How does a protein grip a surface where greasy and charged side chains sit side by side? Burying the greasy ones is favorable, but burying a charge without a partner is costly, so a binder must cover one kind while accommodating the other. Our target is a DUF1659 domain-containing protein from Romboutsia, possibly one domain of it, and our binder is a nanobody.

The target: MAVTVLNNPAGLRLKFDLGKDDLTGKTKVKSKTFSNVKYNASNEDVYEVASAIESLQEYPVLEVAKIDNTTLA

The starting nanobody: DVQLVESGGGLVQAGGSLGLSCAASGTIASRNLMGWYRQAPGKQREMVATSLNEGLDVYADSAKGRFTISRDNAKNTVYLQMNSLKPEDTAVYYCNYIDLENRANMEPYWGQGTQVTVSS

Residues are numbered sequentially along each chain, without antibody-specific numbering. Every structure and every change in binding here is a prediction, and none has been measured. Each mutant of the nanobody is made from, and compared with, the best design so far, which we call the parent.

Should we worry that p.Leu56Asp, in CDR2, might hurt binding? Yes, binding is predicted to worsen. Neither the starting design nor this mutant can be placed reliably on the target, so no contacts explain the result. Trading a greasy side chain for a charge may simply make this loop harder to bury.

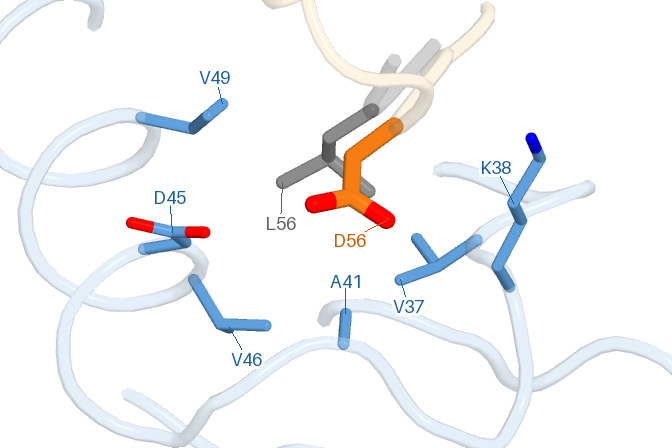
Close-up of p.Leu56Asp near target Ala41, Asp45, Val46 and Val49, with the old side chain gray, the new one orange and target residues blue. These views use one predicted model apiece and draw its polar contacts as dashes; a bond that most other predictions lack is treated as absent in the text.

Does the nanobody bind better with p.Ile98Gln, in CDR3? No, the prediction is worse. Glutamine puts a polar amide in place of a branched hydrocarbon, but with both poses uncertain, we cannot tie the loss to a contact.

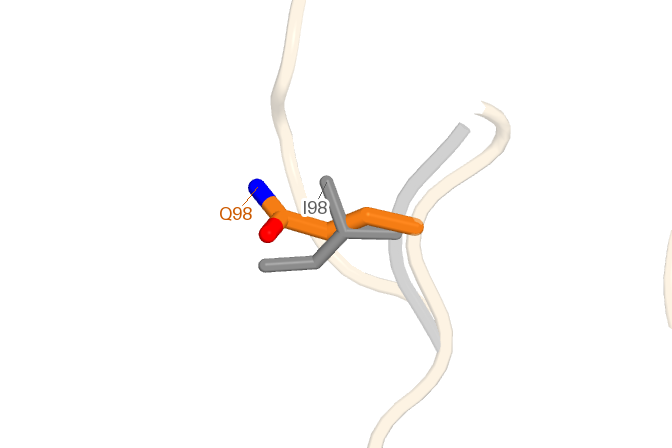
Close-up of p.Ile98Gln, the old binder laid onto the new pose, with no target residue close enough to draw.

How does p.Arg103Tyr, also in CDR3, compare with the parent? It is expected to bind more weakly. A flexible positive side chain becomes a neutral aromatic one, and again neither model settles well enough to show why that matters.

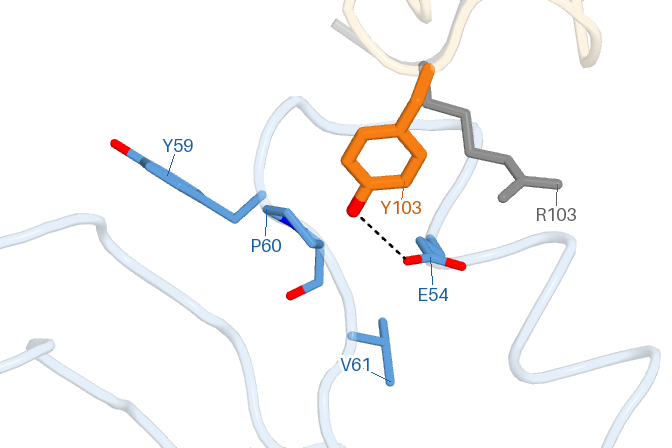
Close-up of p.Arg103Tyr, the old binder laid onto the new pose, with target Glu54, Tyr59, Pro60 and Val61.

Could p.Asn96Val/p.Ile98Val, both in CDR3, spoil binding? No, the pair should enhance it. A credible pose now emerges, with both valines against Leu56 on a target helix. Compact nonpolar side chains plausibly suit that leucine, although we cannot divide the credit between the mutations. This mutant becomes the parent.

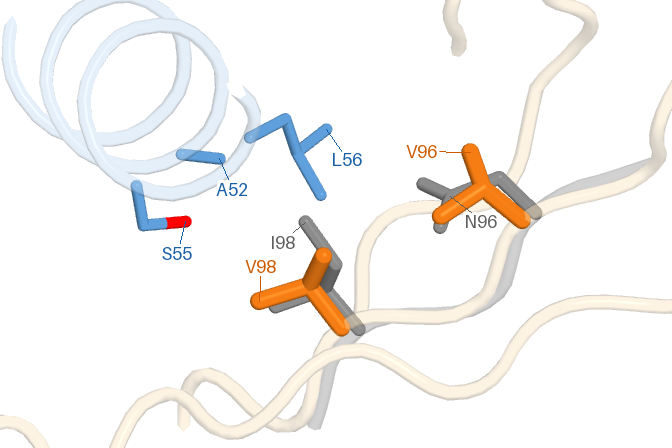
Close-up of p.Asn96Val/p.Ile98Val with target Ala52, Ser55 and Leu56.

Is binding better with p.Met106Leu, further along CDR3? No, it is predicted to be about the same. Methionine rests against target Ser51 and Ala52, and leucine against Ser51 and Ser55. Either nonpolar side chain seems able to cover these small helix residues. We keep methionine.

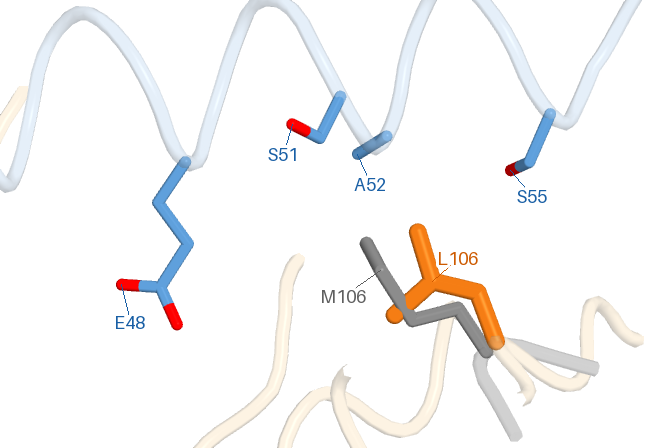
Close-up of p.Met106Leu with target Glu48, Ser51, Ala52 and Ser55.

How does the CDR1 mutant p.Arg31Phe fare against the parent? Its predicted binding is far weaker. The arginine forms salt bridges with target Asp45 and Glu48, whereas the mutant has no dependable pose. A phenyl ring offers those acids neither a charge nor a hydrogen bond donor, which probably accounts for the loss.

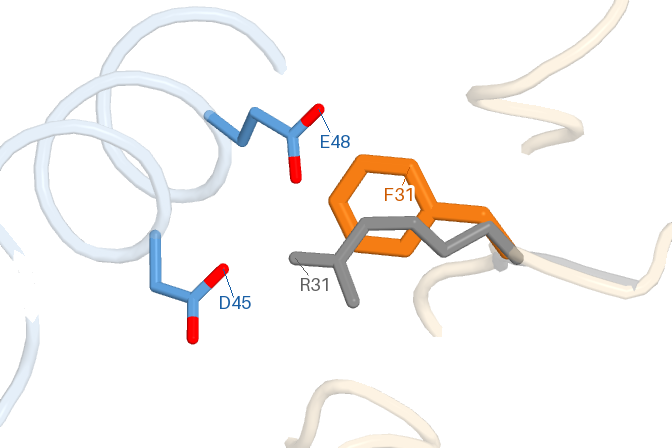
Close-up of p.Arg31Phe, the mutant laid onto the earlier design's pose, with target Asp45 and Glu48.

Need we fear for binding with p.Ala29Ser, nearby in CDR1? No, the prediction leaves it about where it was. Neither alanine nor serine makes lasting contact with the target, so the added hydroxyl apparently has little to do. The parent stands.

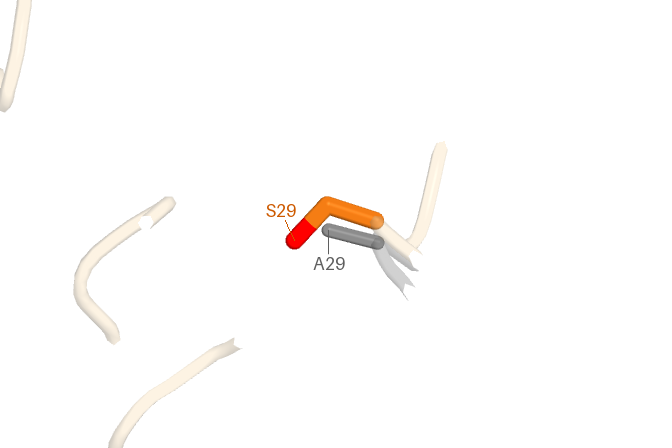
Close-up of p.Ala29Ser, with no target residue close enough to draw.

Does p.Arg31Gln give a better binder? No, the computed outcome is far worse. The salt bridges to target Asp45 and Glu48 go, and the pose becomes uncertain. Glutamine can donate hydrogen bonds, but it is shorter than arginine and neutral. Taken with phenylalanine, it suggests that these acids want a positive charge with reach.

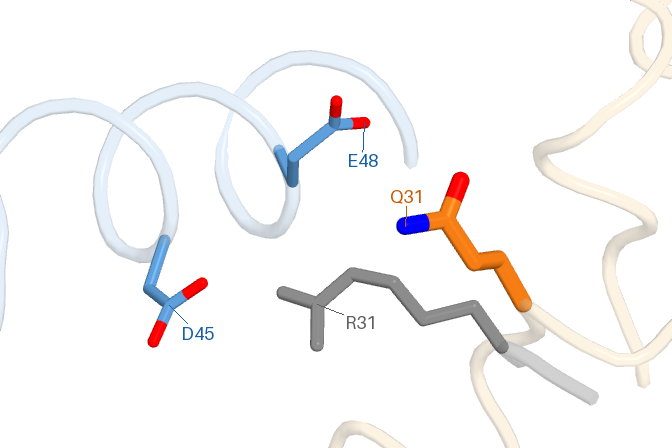
Close-up of p.Arg31Gln with target Asp45 and Glu48.

Where does p.Leu56Trp/p.Tyr59Met, in CDR2, stand relative to the parent? It is predicted to bind far more weakly. In the parent, binder Leu56 nestles among target Ala41, Asp45, Val46 and Val49, while binder Tyr59 touches target Asn36 and makes a backbone-to-backbone hydrogen bond with strand residue Ser35. The mutant finds no convincing pose. Tryptophan may be too bulky, but methionine could share the blame.

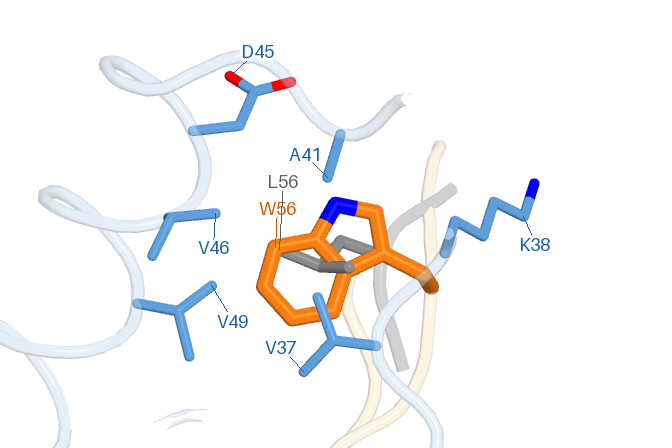
Close-up of p.Leu56Trp with target Ala41, Asp45, Val46 and Val49.

Is p.Leu56Phe on its own a threat to binding? Yes, binding is expected to worsen. The leucine's fit against target Ala41, Asp45, Val46 and Val49 again gives way to an unreliable pose. Phenylalanine is just as greasy, so this mostly nonpolar patch seems to select for shape too, favoring leucine over a broad, rigid ring.

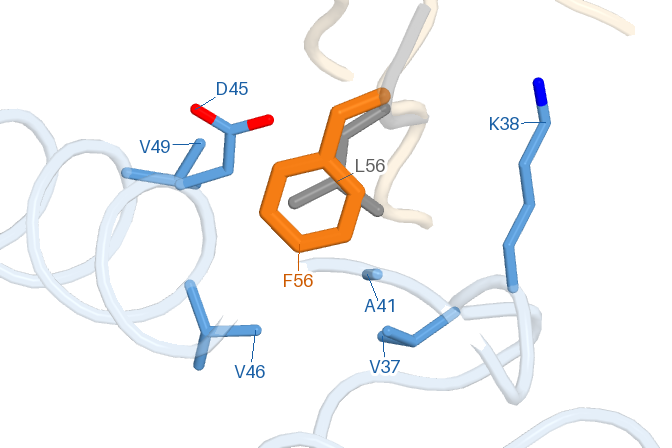
Close-up of p.Leu56Phe with target Ala41, Asp45, Val46 and Val49.

Does the nanobody hold the target better with p.Arg103Ser? No, it is predicted to do far worse. This CDR3 arginine forms a salt bridge with target Glu48, and with serine the complex is no longer well defined. Serine, like tyrosine earlier, removes the positive charge, a likely handicap beside an acidic helix.

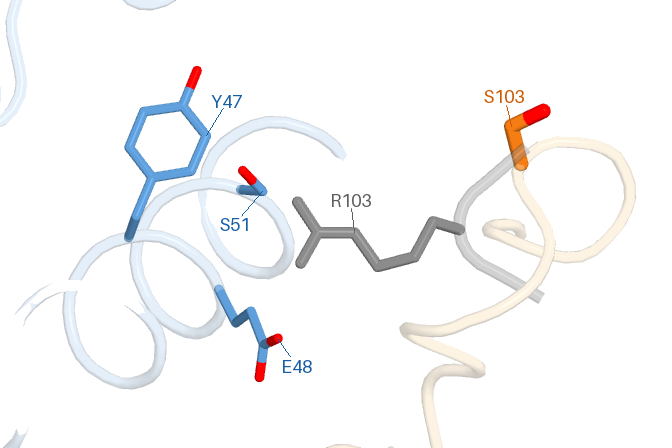
Close-up of p.Arg103Ser with target Tyr47, Glu48 and Ser51.

How does p.Glu54Ser, in CDR2, compare with the parent? It is predicted to bind more tightly. The glutamate has no stable partner on the target, whereas serine hydrogen bonds to target Asp45. Binder Arg31 gives up its salt bridge to that aspartate but keeps target Glu48. Replacing a negative charge with a small donor near an acid plausibly outweighs that loss. This is our new parent.

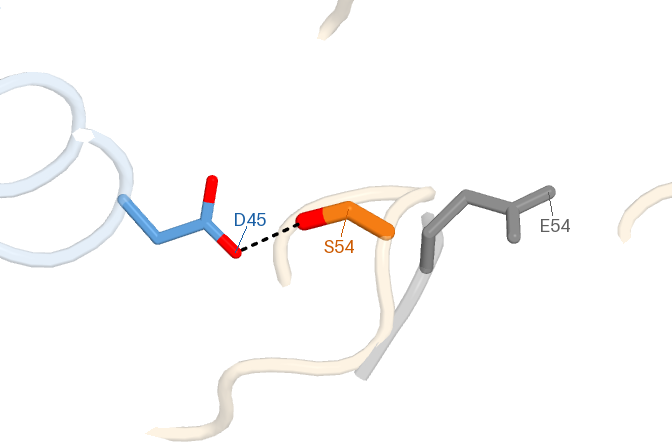
Close-up of p.Glu54Ser with target Asp45.

Might p.Val96Met, in CDR3, wreck binding? Yes, it is predicted to become far worse. Methionine touches target Leu56 as valine does, and binder Arg31 even regains target Asp45. But binder Leu33 loses target Val49 and Ala52, and binder Leu56 loses target Val49. The longer side chain may wedge the surfaces apart, costing more than a salt bridge repays.

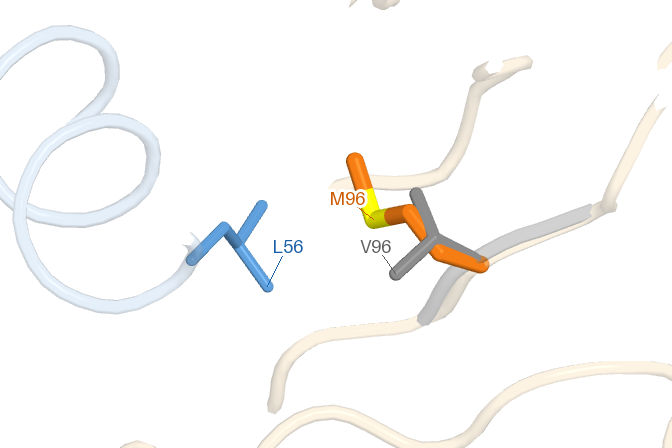
Close-up of p.Val96Met with target Leu56.

Do we get better binding from p.Arg31His/p.Leu56Ile, spanning CDR1 and CDR2? No, the prediction is far worse. Histidine touches and hydrogen bonds to target Glu48, but the salt bridge is gone. Isoleucine keeps target Ala41 and Asp45 while losing Val46 and Val49, and binder Met106 leaves target Ala52. Mostly neutral histidine fits the pattern at position 31, though either mutation could contribute.

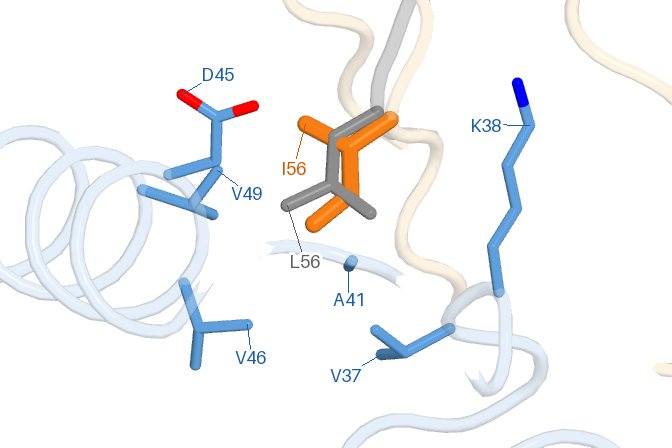
Close-up of p.Leu56Ile with target Ala41, Asp45, Val46 and Val49.

How does the CDR3 mutant p.Pro108Ser measure up to the parent? It is expected to bind more tightly. Proline leans on target Leu56, which serine only grazes. Elsewhere, binder Val58 gains target Val37 and binder Met106 loses target Ala52. These contacts do not clearly explain the gain, though removing proline's ring may let the loop settle differently. We carry this mutant forward as the parent.

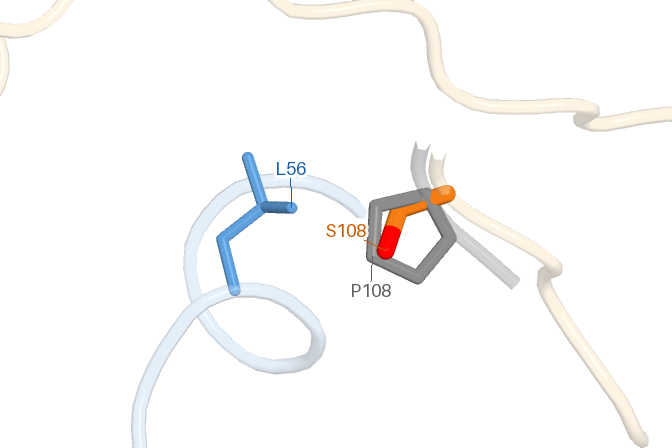
Close-up of p.Pro108Ser with target Leu56.

Should p.Thr50Met, in CDR2, make us anxious about binding? Yes, it is predicted to weaken. Threonine brushes target Val49, while methionine brushes target Leu56 instead, and binder Leu33 loses its hold on target Val49. The added length seems to disturb a neighbor without earning a substantial contact of its own.

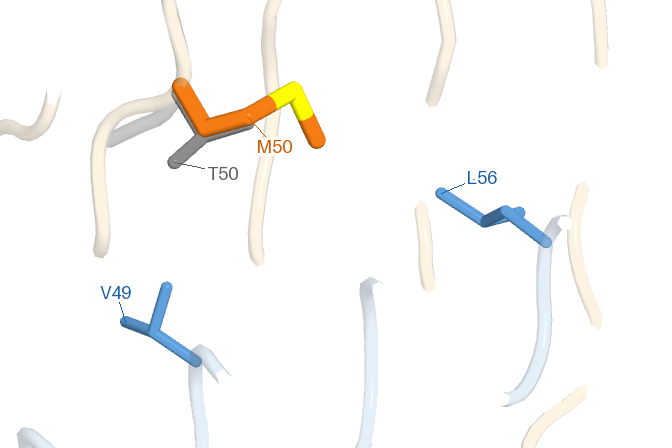
Close-up of p.Thr50Met with target Val49 and Leu56.

Is the target bound better with p.Gly55Glu, in CDR2? No, the computed binding is worse. Glycine makes only glancing contact with target Lys38. Glutamate gains a hydrogen bond to that residue through backbone, but brings its negative charge close to target Asp45. Target Val37 also exchanges binder Val58 for binder Leu56. A side chain here may shift the loop, with repulsion adding to the cost.

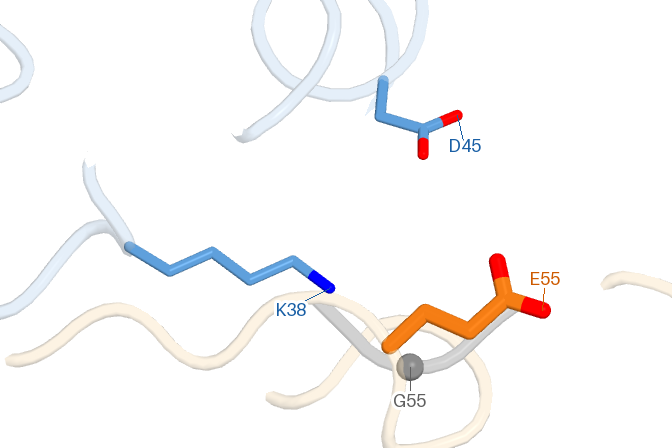
Close-up of p.Gly55Glu with target Lys38 and Asp45.

What becomes of binding with p.Leu52Phe, also in CDR2? It is predicted to be far weaker than the parent's. Both side chains lie against target Asp45 and Val49, so look to the neighbors. Binder Gly55 gains a backbone hydrogen bond to target Lys38, but binder Ser54 and Asp61 lose their hydrogen bonds to target Asp45 and Ser35, respectively, and binder Val58 loses target Val37. The ring probably pushes this stretch out of position.

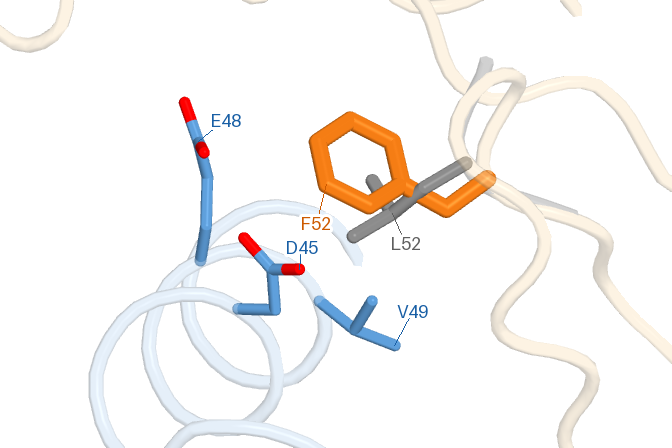
Close-up of p.Leu52Phe with target Asp45, Glu48 and Val49.

Is there reason to worry about binding with p.Gly55Thr/p.Leu56Ile? Yes, it is predicted to worsen. Isoleucine keeps the leucine's partners here, and threonine trades glycine's light touch on target Lys38 for a hydrogen bond to target Asp45. Yet binder Ser54 loses its own bond to that aspartate, and binder Val58 loses target Val37. Both replacements of Gly55 cost that valine contact, hinting that the loop prefers glycine, although isoleucine cannot be cleared.

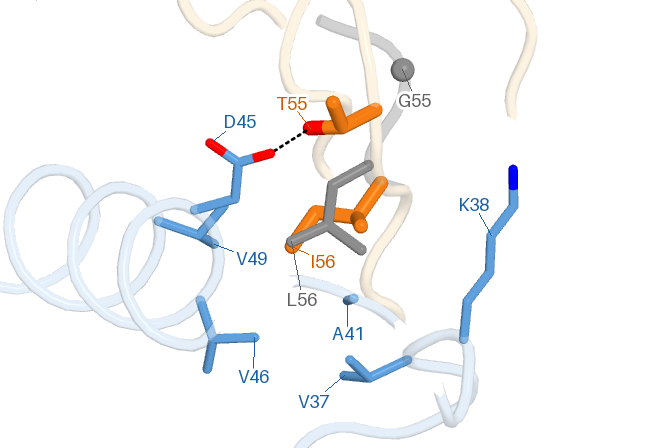
Close-up of p.Gly55Thr/p.Leu56Ile with target Lys38, Ala41, Asp45, Val46 and Val49.

The best design is therefore p.Glu54Ser/p.Asn96Val/p.Ile98Val/p.Pro108Ser. It is predicted to bind far better than the start, with an interface modelled confidently.

Its sequence: DVQLVESGGGLVQAGGSLGLSCAASGTIASRNLMGWYRQAPGKQREMVATSLNSGLDVYADSAKGRFTISRDNAKNTVYLQMNSLKPEDTAVYYCVYVDLENRANMESYWGQGTQVTVSS

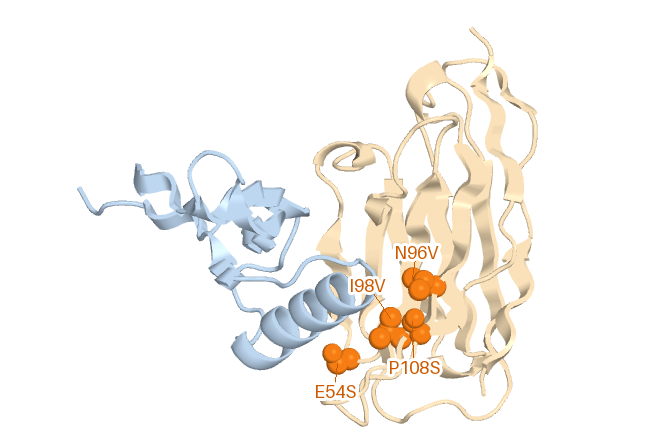
The whole final complex, target pale blue and binder pale orange, with side chains that differ from the start as orange spheres.

So what does this target want? The predictions favor closely fitted nonpolar side chains along its helix. Binder Val96 and Val98, with framework Tyr37 and Trp110, gather around target Leu56, while binder Leu33, Leu52, Leu56 and Val58 cover target Val49 and its surroundings. Binder position 106 accepts methionine or leucine, and 108 does better with serine than proline.

For the target's acids, the predictions favor arginine at binder 31, facing Glu48, and a small donor, serine, at binder 54, facing Asp45. Binder Arg103 is also worth keeping, although its salt bridge is not seen in the final model. Along the target's strand, Ser35 takes hydrogen bonds from binder Asp61 and the backbone of Tyr59, while Phe34 meets binder Met47 and Val58.

The predictions disfavor neutralizing either arginine, bringing a negative charge near target Asp45, replacing binder Gly55, or adding bulk at binder positions 50, 52, 56 and 96, where a larger side chain tends to cost contacts already made.